Fitting a nanobody to Shewanella Blc

A phenylalanine sits in a loop of Blc, an outer membrane lipoprotein from Shewanella, and the starting nanobody gathers side chains from its framework and all three CDR loops around that ring. What else does this surface ask for?

The target sequence is MKKFVVLLALWILTGCAGKPMPVIQDFDLDNYLGTWYEIARIDNRFERGLTEVTAQYRRQGDAVQVINRGFSAQSGEWQQAIGKARFVASANEGRLEVSFFGPFYGNYQILAATKSNDGRYRTALVAGNDLDYLWLLSRQRSLPDDELNLFKEKIRALGIQPDDLVWLTHSPAL

The starting nanobody is QVQLQESGGGLVQAGGSLRLSCAASGNSFITTVRGWYRQAPGKEREFVAAIALNGVAMYADSVKGRFTISRDNAKNTVYLQMNSLKPEDTAVYYCASDNGEYWGQGTQVTVSS

Folding the sequences together gives this model.
């Protein structure tokens, strides 16, 4: 019945259902680049069973290279996807779209973020086309309690119970 | 550092079938999206089909119902079954991964009328 769901999960994420969500303003891409650890997610069929999930963002001309990695306990192997992100409209707001196989794009909407004292973004809450895809990302492998509580309240404000998310533990740095 | 090797191209009469294969090697990762583009002489390269690691597939409108993409993750190989071939399907078919980060060298498919 729901065979339309099989047209790349990104088609539903990019679909006609998406009214833009409020995203962060005064966005500074250079302070967003680098490595991010996935602290939590709404589980989705592309990440199901993955642990040690990271994203790396690198400037590539007018676009952003996206390198997503995760470990599958089921296969015992690492998975990787390389994509390309671009701003939907203005580089001054946290609204991008990402493709992992052209010509298909999905939305990347930065709903909230904190910065460290050096001006780099530290923690970010990101949605896809809608709230069926949600990620909590951090520069650190775990969040301090104050940021954890802050972002749990932001997740609750979206109508999502934090306990319904998949919460990841990351191995220590070697 | 992923290497992609296509095989299965050739000459076939209209209405015929071919099966393309794309084996991947040289990687310590499983690539999550694999697929095919094609390029006819004097035309821009176009999307044909793609398949995600979990088996979700996408097709260009021009090939829906005639082409089937599949993957065998144990062999790290993706297949394109091409049925009911038309002269308009004549092209070099390129296997690709990761939004075109990795490409094969291409395999010629020629469909005679």
């Amino acid at each position: 019945m729901k065979k339309f769901v099989v047209l790349l999960a990104l088609w539903i994420l990019t679909g006609c259902a998406g009214k833009p969500m409020p995203v962060i303003q005064d966005f500074d891409l250079d302070n967003y680049l680098g490595t991010w650890y996935e602290i939590a997610r709404i589980d989705n069929r592309f990440e199901r069973g993955l642990t040690e999930v990271t994203a790396q963002y690198r400037r590539q001309g007018d676009a952003v290279q996206v390198i997503n990695r995760g470990f599958s306990a089921q296969s015992g192997e690492w998975q990787q996807a390389i994509g390309k992100a671009r701003f939907v409209a203005s580089a001054n707001e946290g609204r991008l779209e990402v493709s992992f196989f052209g010509p298909f794009y999905g939305n990347y909407q930065i709903l909230a973020a904190t910065k460290s004292n050096d001006g780099r973004y530290r923690t970010a809450l990101v949605a896809g086309n809608d709230l069926d895809y949600l990620w909590l990302l951090s520069r650190q492998r775990s969040l301090p309690d104050d940021e954890l509580n802050l972002f749990k309240e932001k997740i609750r404000a979206l109508g999502i119970q934090p306990d319904d998310l998949v919460w990841l533990t990351h191995s220590p740095a070697l | 550092q992923v290497q992609l090797q296509e095989s299965g191209g050739g000459l076939v009469q209209a209405g015929g079938s071919l099966r393309l294969s794309c084996a991947a090697s040289g990687n310590s990762f499983i690539t999550t999206v694999r697929g095919w583009y094609r390029q006819a002489p004097g035309k821009e390269r176009e999307f044909v089909a793609a398949i995600a690691l979990n088996g979700v597939a996408m097709y260009a409108d021009s090939v829906k119902g005639r082409f089937t993409i599949s993957r065998d993750n144990a062999k790290n190989t993706v297949y394109l079954q091409m049925n009911s071939l038309k002269p308009e399907d004549t092209a070099v078919y390129y296997c690709a991964s990761d939004n075109g980060e990795y490409w094969g060298q291409g395999t010629q498919v020629t469909v005679s009328s």

Every structure and outcome here comes from computation, with no experimental measurement behind it. Numbering runs sequentially along each chain, not by an antibody scheme.

That phenylalanine is target F101, cradled by binder V33, Y37, F47, A50, A96 and N99. Nearby, the binder's CDR1 makes backbone hydrogen bonds with target strand residues W78 and Q80. Each candidate is built from the parent sequence, the best design so far, and compared with it. Edited residues are always the binder's, and the residues they touch are the target's.

Binder I30 lies against E77 and pairs with the strand, V56 grazes R45, S97 grazes F101, and D98 rests on I82. What's the verdict on I30G, V56I, S97R and D98Y? Unfavorable: much weaker predicted binding. No reliable pose emerges, so contacts cannot explain it, though glycine may loosen the strand pairing.

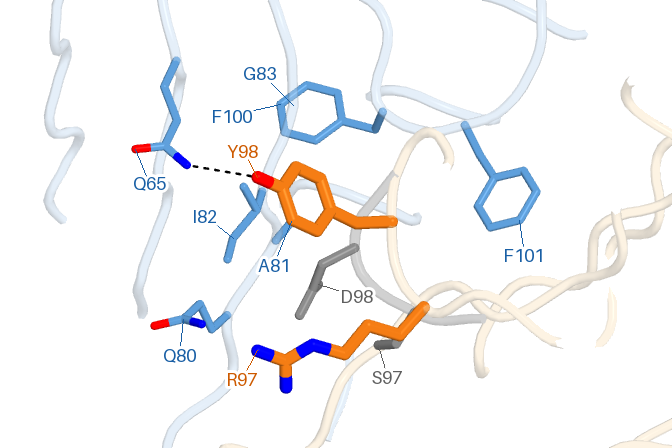
D98Y and S97R near target I82, F100 and F101, with old side chains gray, new ones orange and target residues blue. Each close-up shows one of several predicted models, with close polar atoms joined by dashes; the description keeps to bonds found in a majority of the models.

Briefly, what do I30S and S97Y do, at those same spots by E77 and F101? They impair predicted binding. S30 hydrogen-bonds to E77 and keeps the backbone link to Q80 but loses the one to W78, while Y97 finds no lasting partner. Serine, less inclined than isoleucine to form a strand, may weaken the pairing.

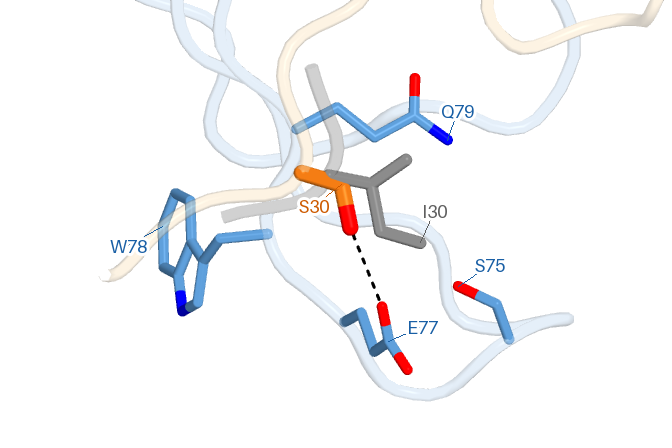
I30S beside target E77, W78 and Q79.

Binder G35 and S97 both only brush F101. Are G35W and S97K harmful or helpful? Very harmful, the prediction says. The complex cannot be modelled with confidence, but a bulky indole replacing glycine could plausibly fill the space that F101 occupies.

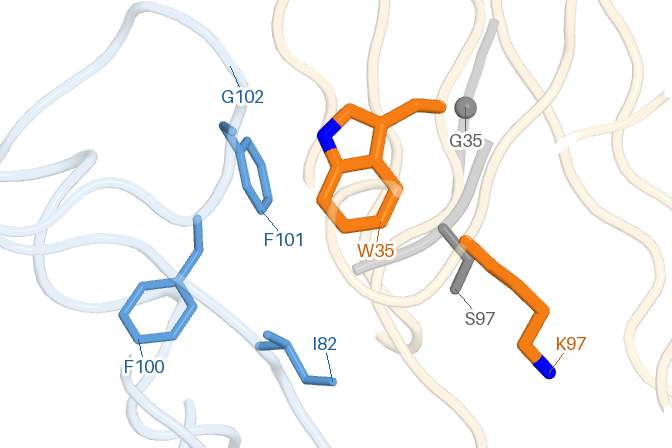
G35W and S97K near target F100, F101 and G102.

Binder L53 rests on Q79, while V56 and S97 lightly touch R45 and F101. Would L53I, V56I and S97N be expected to raise or lower binding? Neither, most likely, and the parent sequence stays. I53 still meets Q79, N97 still brushes F101, and I56 has no stable contact. These modest swaps seem to preserve what matters.

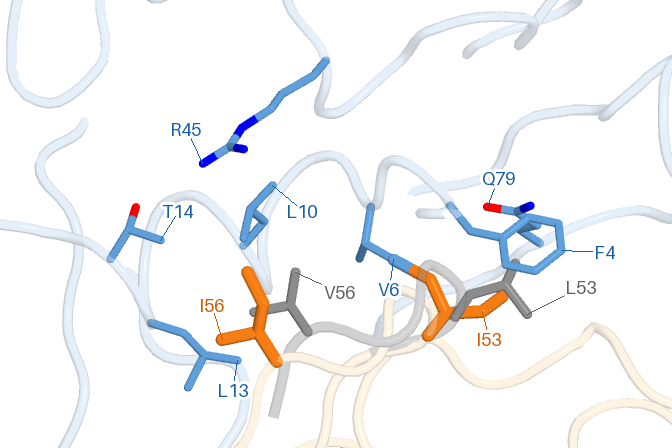
V56I and L53I with target R45 and Q79.

Binder A52 skims F46, M58 lies on F104, and Y102 skims Q80 and I82. Is binding better after A52Y, M58L and Y102R, or not? Better, by prediction, and this becomes the parent sequence. L58 keeps the F104 contact, Y52 has no firm partner in this model, and R102 just reaches I82. Leucine may suit the ring as a less flexible hydrophobe, but the contacts leave the gain unexplained.

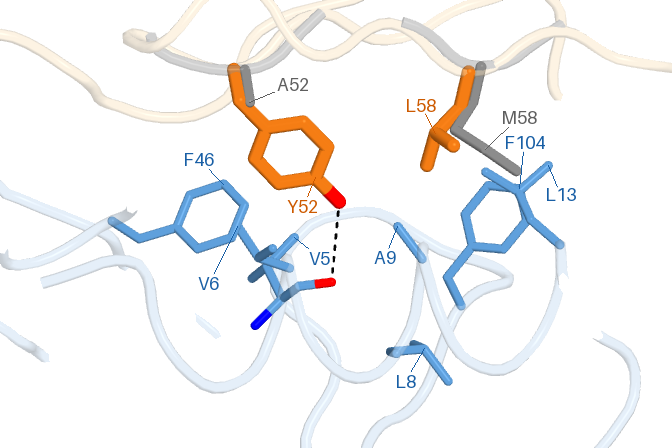
M58L and A52Y near target F104 and F46.

Binder F29 lies across R69, W78 and Q80, I30 pairs with the strand, L53 meets Q79, and L58 meets F104. Do F29L, I30V, L53E and L58Y make the nanobody bind better? No, it is predicted to bind far worse. Y58 reaches K3 and F4 as well as F104, but L29 hardly reaches R69, and V30 and E53 lose their hold. CDR1 appears to loosen from the strand, which likely outweighs the new packing.

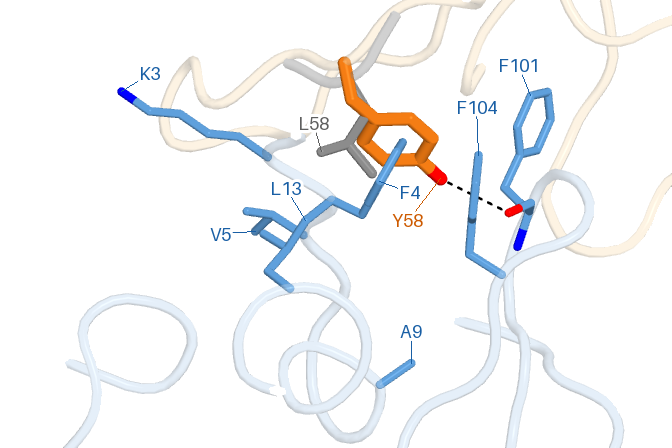
L58Y with target K3, F4 and F104.

Around binder F29 on its R69, W78 and Q80 patch, S28 grazes W78 and T31 grazes Q80, while G35 borders F101. What's the verdict on S28L, F29D, T31E and G35F? Unfavorable: much weaker computed binding, with no trustworthy pose. Losing the ring at 29 and crowding position 35 are both plausible causes.

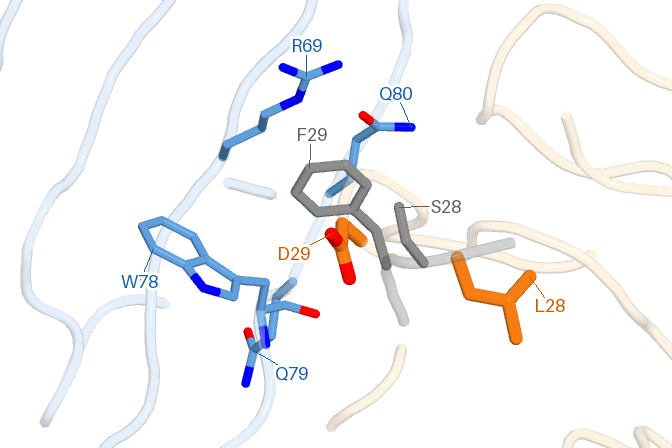
F29D and S28L overlaid on the parent's pose, by target R69, W78 and Q80.

Binder T32 touches Q79 and Q80 and hydrogen-bonds to the Q80 backbone, and D98 rests on I82. What do T32V and D98G do? They improve predicted binding, and both carry forward. V32 keeps the backbone pairing and adds A81, G98 sits lightly by I82, F100 and F101, and binder E101 settles on I82. Valine keeps threonine's strand-friendly branching, and removing aspartate may spare a charge an oily environment, though neither edit is tested alone.

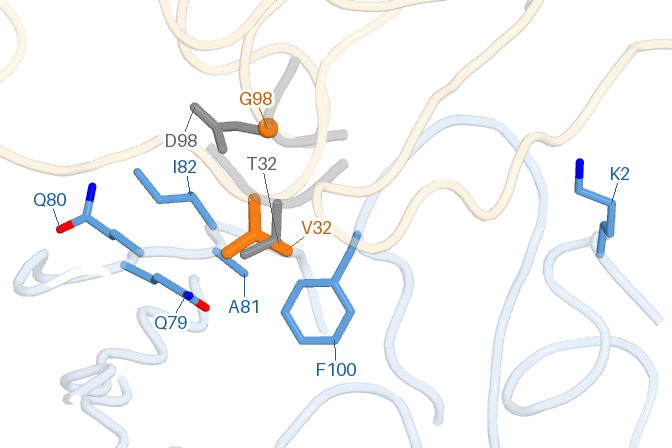
T32V and D98G near target Q80, A81, I82 and F100.

Binder L58 now touches K3 and F104, and A96 touches F101. Are L58Q and A96Q harmful or helpful? Harmful, apparently, in the model. Both glutamines still meet their rings, but the K3 contact goes, and binder F29 and I30 slip off Q79. Polar amides are probably poorer partners for phenylalanine than the hydrocarbon side chains they replace.

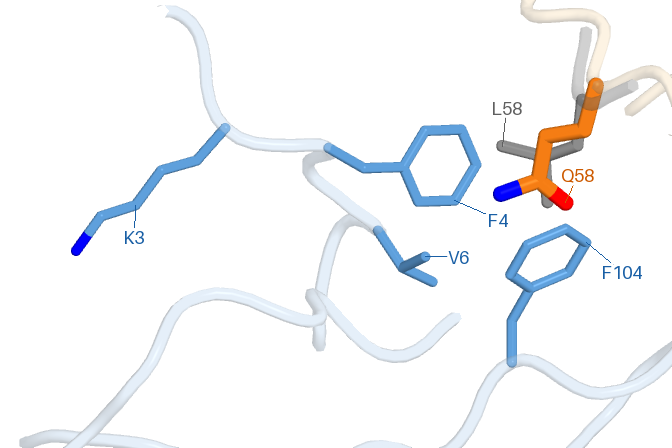
L58Q with target K3 and F104.

Binder F29 and I30 line the strand from E77 to Q80, R34 brushes F101, and Y59 brushes F104. Would F29V, I30A, R34H and Y59I be expected to raise or lower binding? Lower it sharply, most likely. No dependable pose remains to inspect, but shrinking both strand-facing residues is a reasonable suspect.

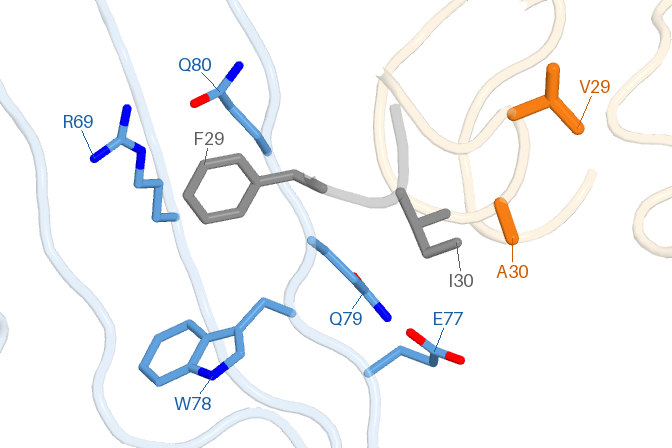
I30A and F29V overlaid on the parent's pose, by target R69, E77, W78 and Q80.

Binder Y52 now lies on F46, G98 skims I82, F100 and F101, and N99 hydrogen-bonds to S99 and F100 while touching F101. Is binding better after Y52I, G98E and N99L? No, the modelled binding is far worse. I52 keeps F46, E98 meets I82, and L99 lies on G83, K84 and F100, without the S99 bonds. The pose shifts and binder F29 leaves R69, W78 and Q79, so changes in CDR3 may be felt across the interface.

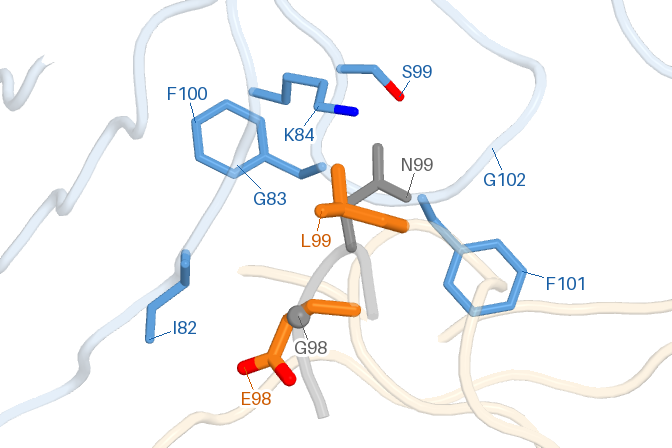
N99L and G98E among target I82, G83, K84, S99 and F100.

Binder Y52 and N54 both touch F46, N54 also bonds to the R45 backbone, L58 meets K3 and F104, and G98 skims I82. Do Y52A, N54S, L58M and G98D make it bind better? No, it is predicted to bind worse. A52 and S54 scarcely reach F46, the R45 bond goes, M58 keeps only F104, and D98 returns to I82. All but N54S restore starting residues, consistent with the earlier gains, although serine's short reach may also contribute.

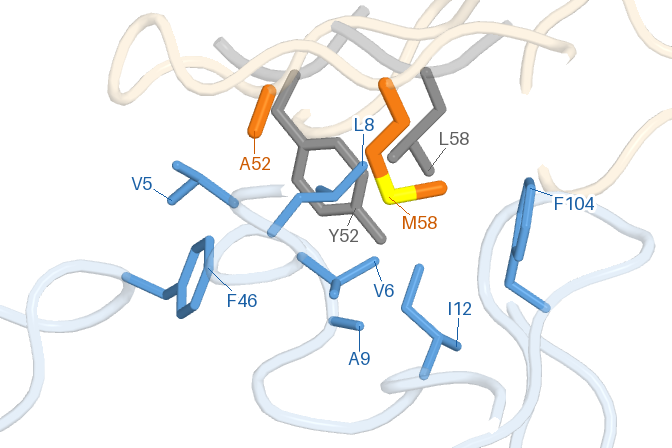
L58M and Y52A near target F104 and F46.

Binder F29 covers R69, W78, Q79 and Q80, T31 grazes Q80, E101 rests on I82, and R102 has no regular partner. What's the verdict on F29Y, T31P, E101V and R102Y? Favorable: stronger predicted binding, giving a new parent sequence. Y29 keeps most of the ring's packing and hydrogen-bonds to R69. V101 meets I82, as does binder N99, which gives up some bonds to S99 and F100. P31 still grazes Q80, and Y102 stays clear. The added hydroxyl and a nonpolar partner for I82 are plausible contributors.

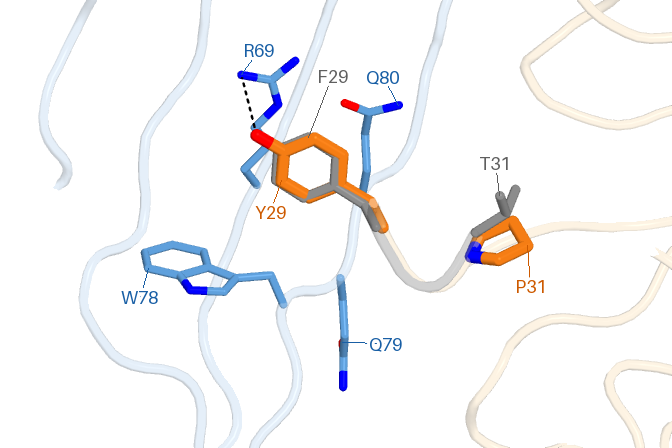
F29Y and T31P beside target R69, W78 and Q80.

Binder Y29 bonds to R69 and lies on W78 and Q80, A96 touches F101, and V101 touches I82. What do Y29D, A96D and V101D do? They severely impair predicted binding. D29 forms a salt bridge with R69 and D96 stays against F101, but D101 leaves I82 and merely grazes Q60. Placing charges against nonpolar surfaces probably costs more than the bridge returns.

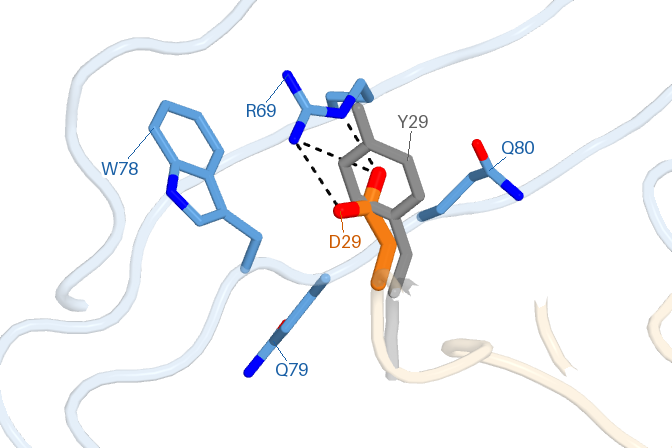
Y29D with target R69, W78 and Q80.

Binder Y29 holds R69, I30 pairs with W78 and Q80, and G98 skims I82. Are Y29D, I30L and G98V harmful or helpful? Very harmful, as computed. With no credible pose the cause is uncertain, though the lost aromatic ring is a recurring suspect.

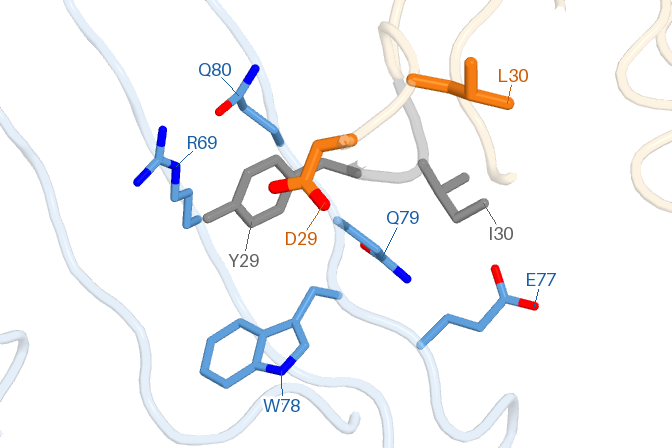
Y29D and I30L overlaid on the parent's pose, by target R69, E77, W78 and Q80.

Binder P31 grazes Q80, Y52 lies on F46, and V101 lies on I82. Would P31I, Y52T and V101I be expected to raise or lower binding? Lower it greatly, most likely. I31 still grazes Q80, but I101 moves to Q65, and T52 loses F46, as do binder N54 and V56. The bond from Y29 to R69 also disappears. The large ring at 52 may help hold CDR2 against F46.

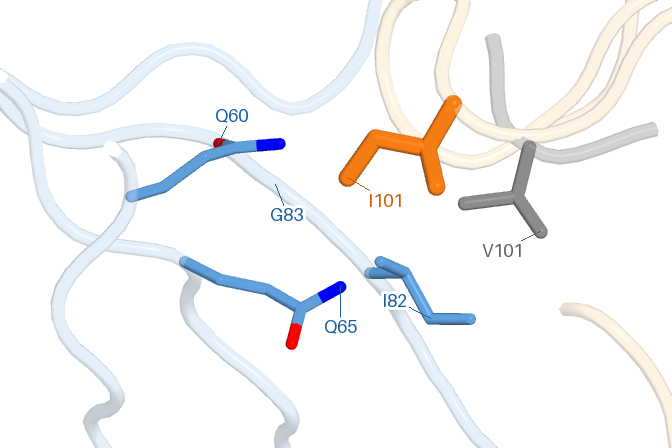
V101I near target Q65 and I82.

Binder Y29 meets R69, W78 and Q80, L53 meets Q79, and V101 meets I82. Is binding better after Y29E, L53W and V101A? No, it is predicted to be far worse. E29 forms a salt bridge with R69 and a hydrogen bond with Q80, W53 bonds to Q79, and A101 loses I82. The new polar bonds seemingly cannot replace a ring at 29 and nonpolar cover for I82.

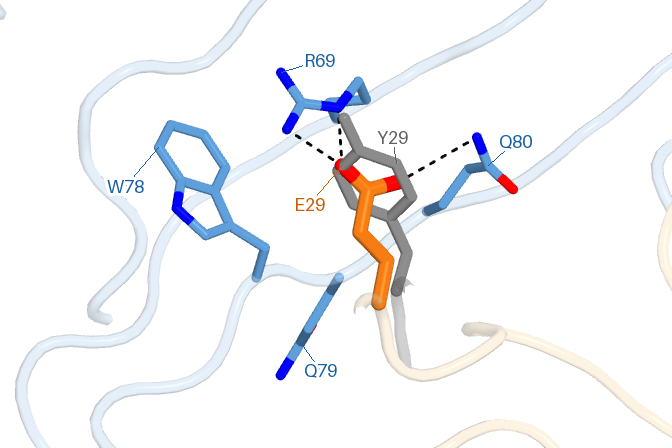
Y29E with target R69, W78 and Q80.

The best design overall is the parent sequence established by F29Y, T31P, E101V and R102Y. Relative to the start it carries F29Y, T31P, T32V, A52Y, M58L, D98G and E101V, with a confidently modelled interface and far better predicted binding.

Its sequence is QVQLQESGGGLVQAGGSLRLSCAASGNSYIPVVRGWYRQAPGKEREFVAAIYLNGVALYADSVKGRFTISRDNAKNTVYLQMNSLKPEDTAVYYCASGNGVYWGQGTQVTVSS

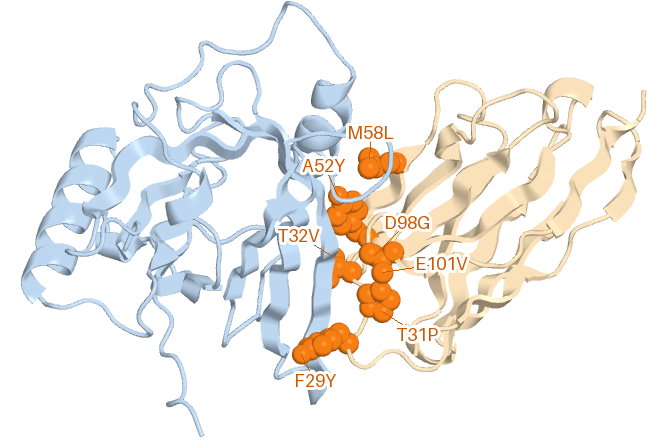
The whole final complex, with the target pale blue, the binder pale orange and side chains that differ from the start as orange spheres.

So what does this target want? Along its strand, the predictions favor an aromatic residue at binder position 29, with tyrosine able to bond to target R69, and branched hydrophobes, I30 and V32, where the backbones pair. Around target F101, they favor keeping the cradle of binder V33, Y37, F47, A50 and A96, with G35 leaving room. Target F46 is served by binder Y52 and N54, the latter also bonding to the R45 backbone, and target F104 by binder F47 and L58. Beside target I82, the favored binder residues are G98, N99 and V101.

The predictions disfavor acids at binder position 29 even when a salt bridge forms, bulk at 35 or 97, and polar or charged side chains at 96. Since the edits come in groups, each preference is an inference, but together they favor preserved backbone pairing and well-fitted nonpolar contact over added charge.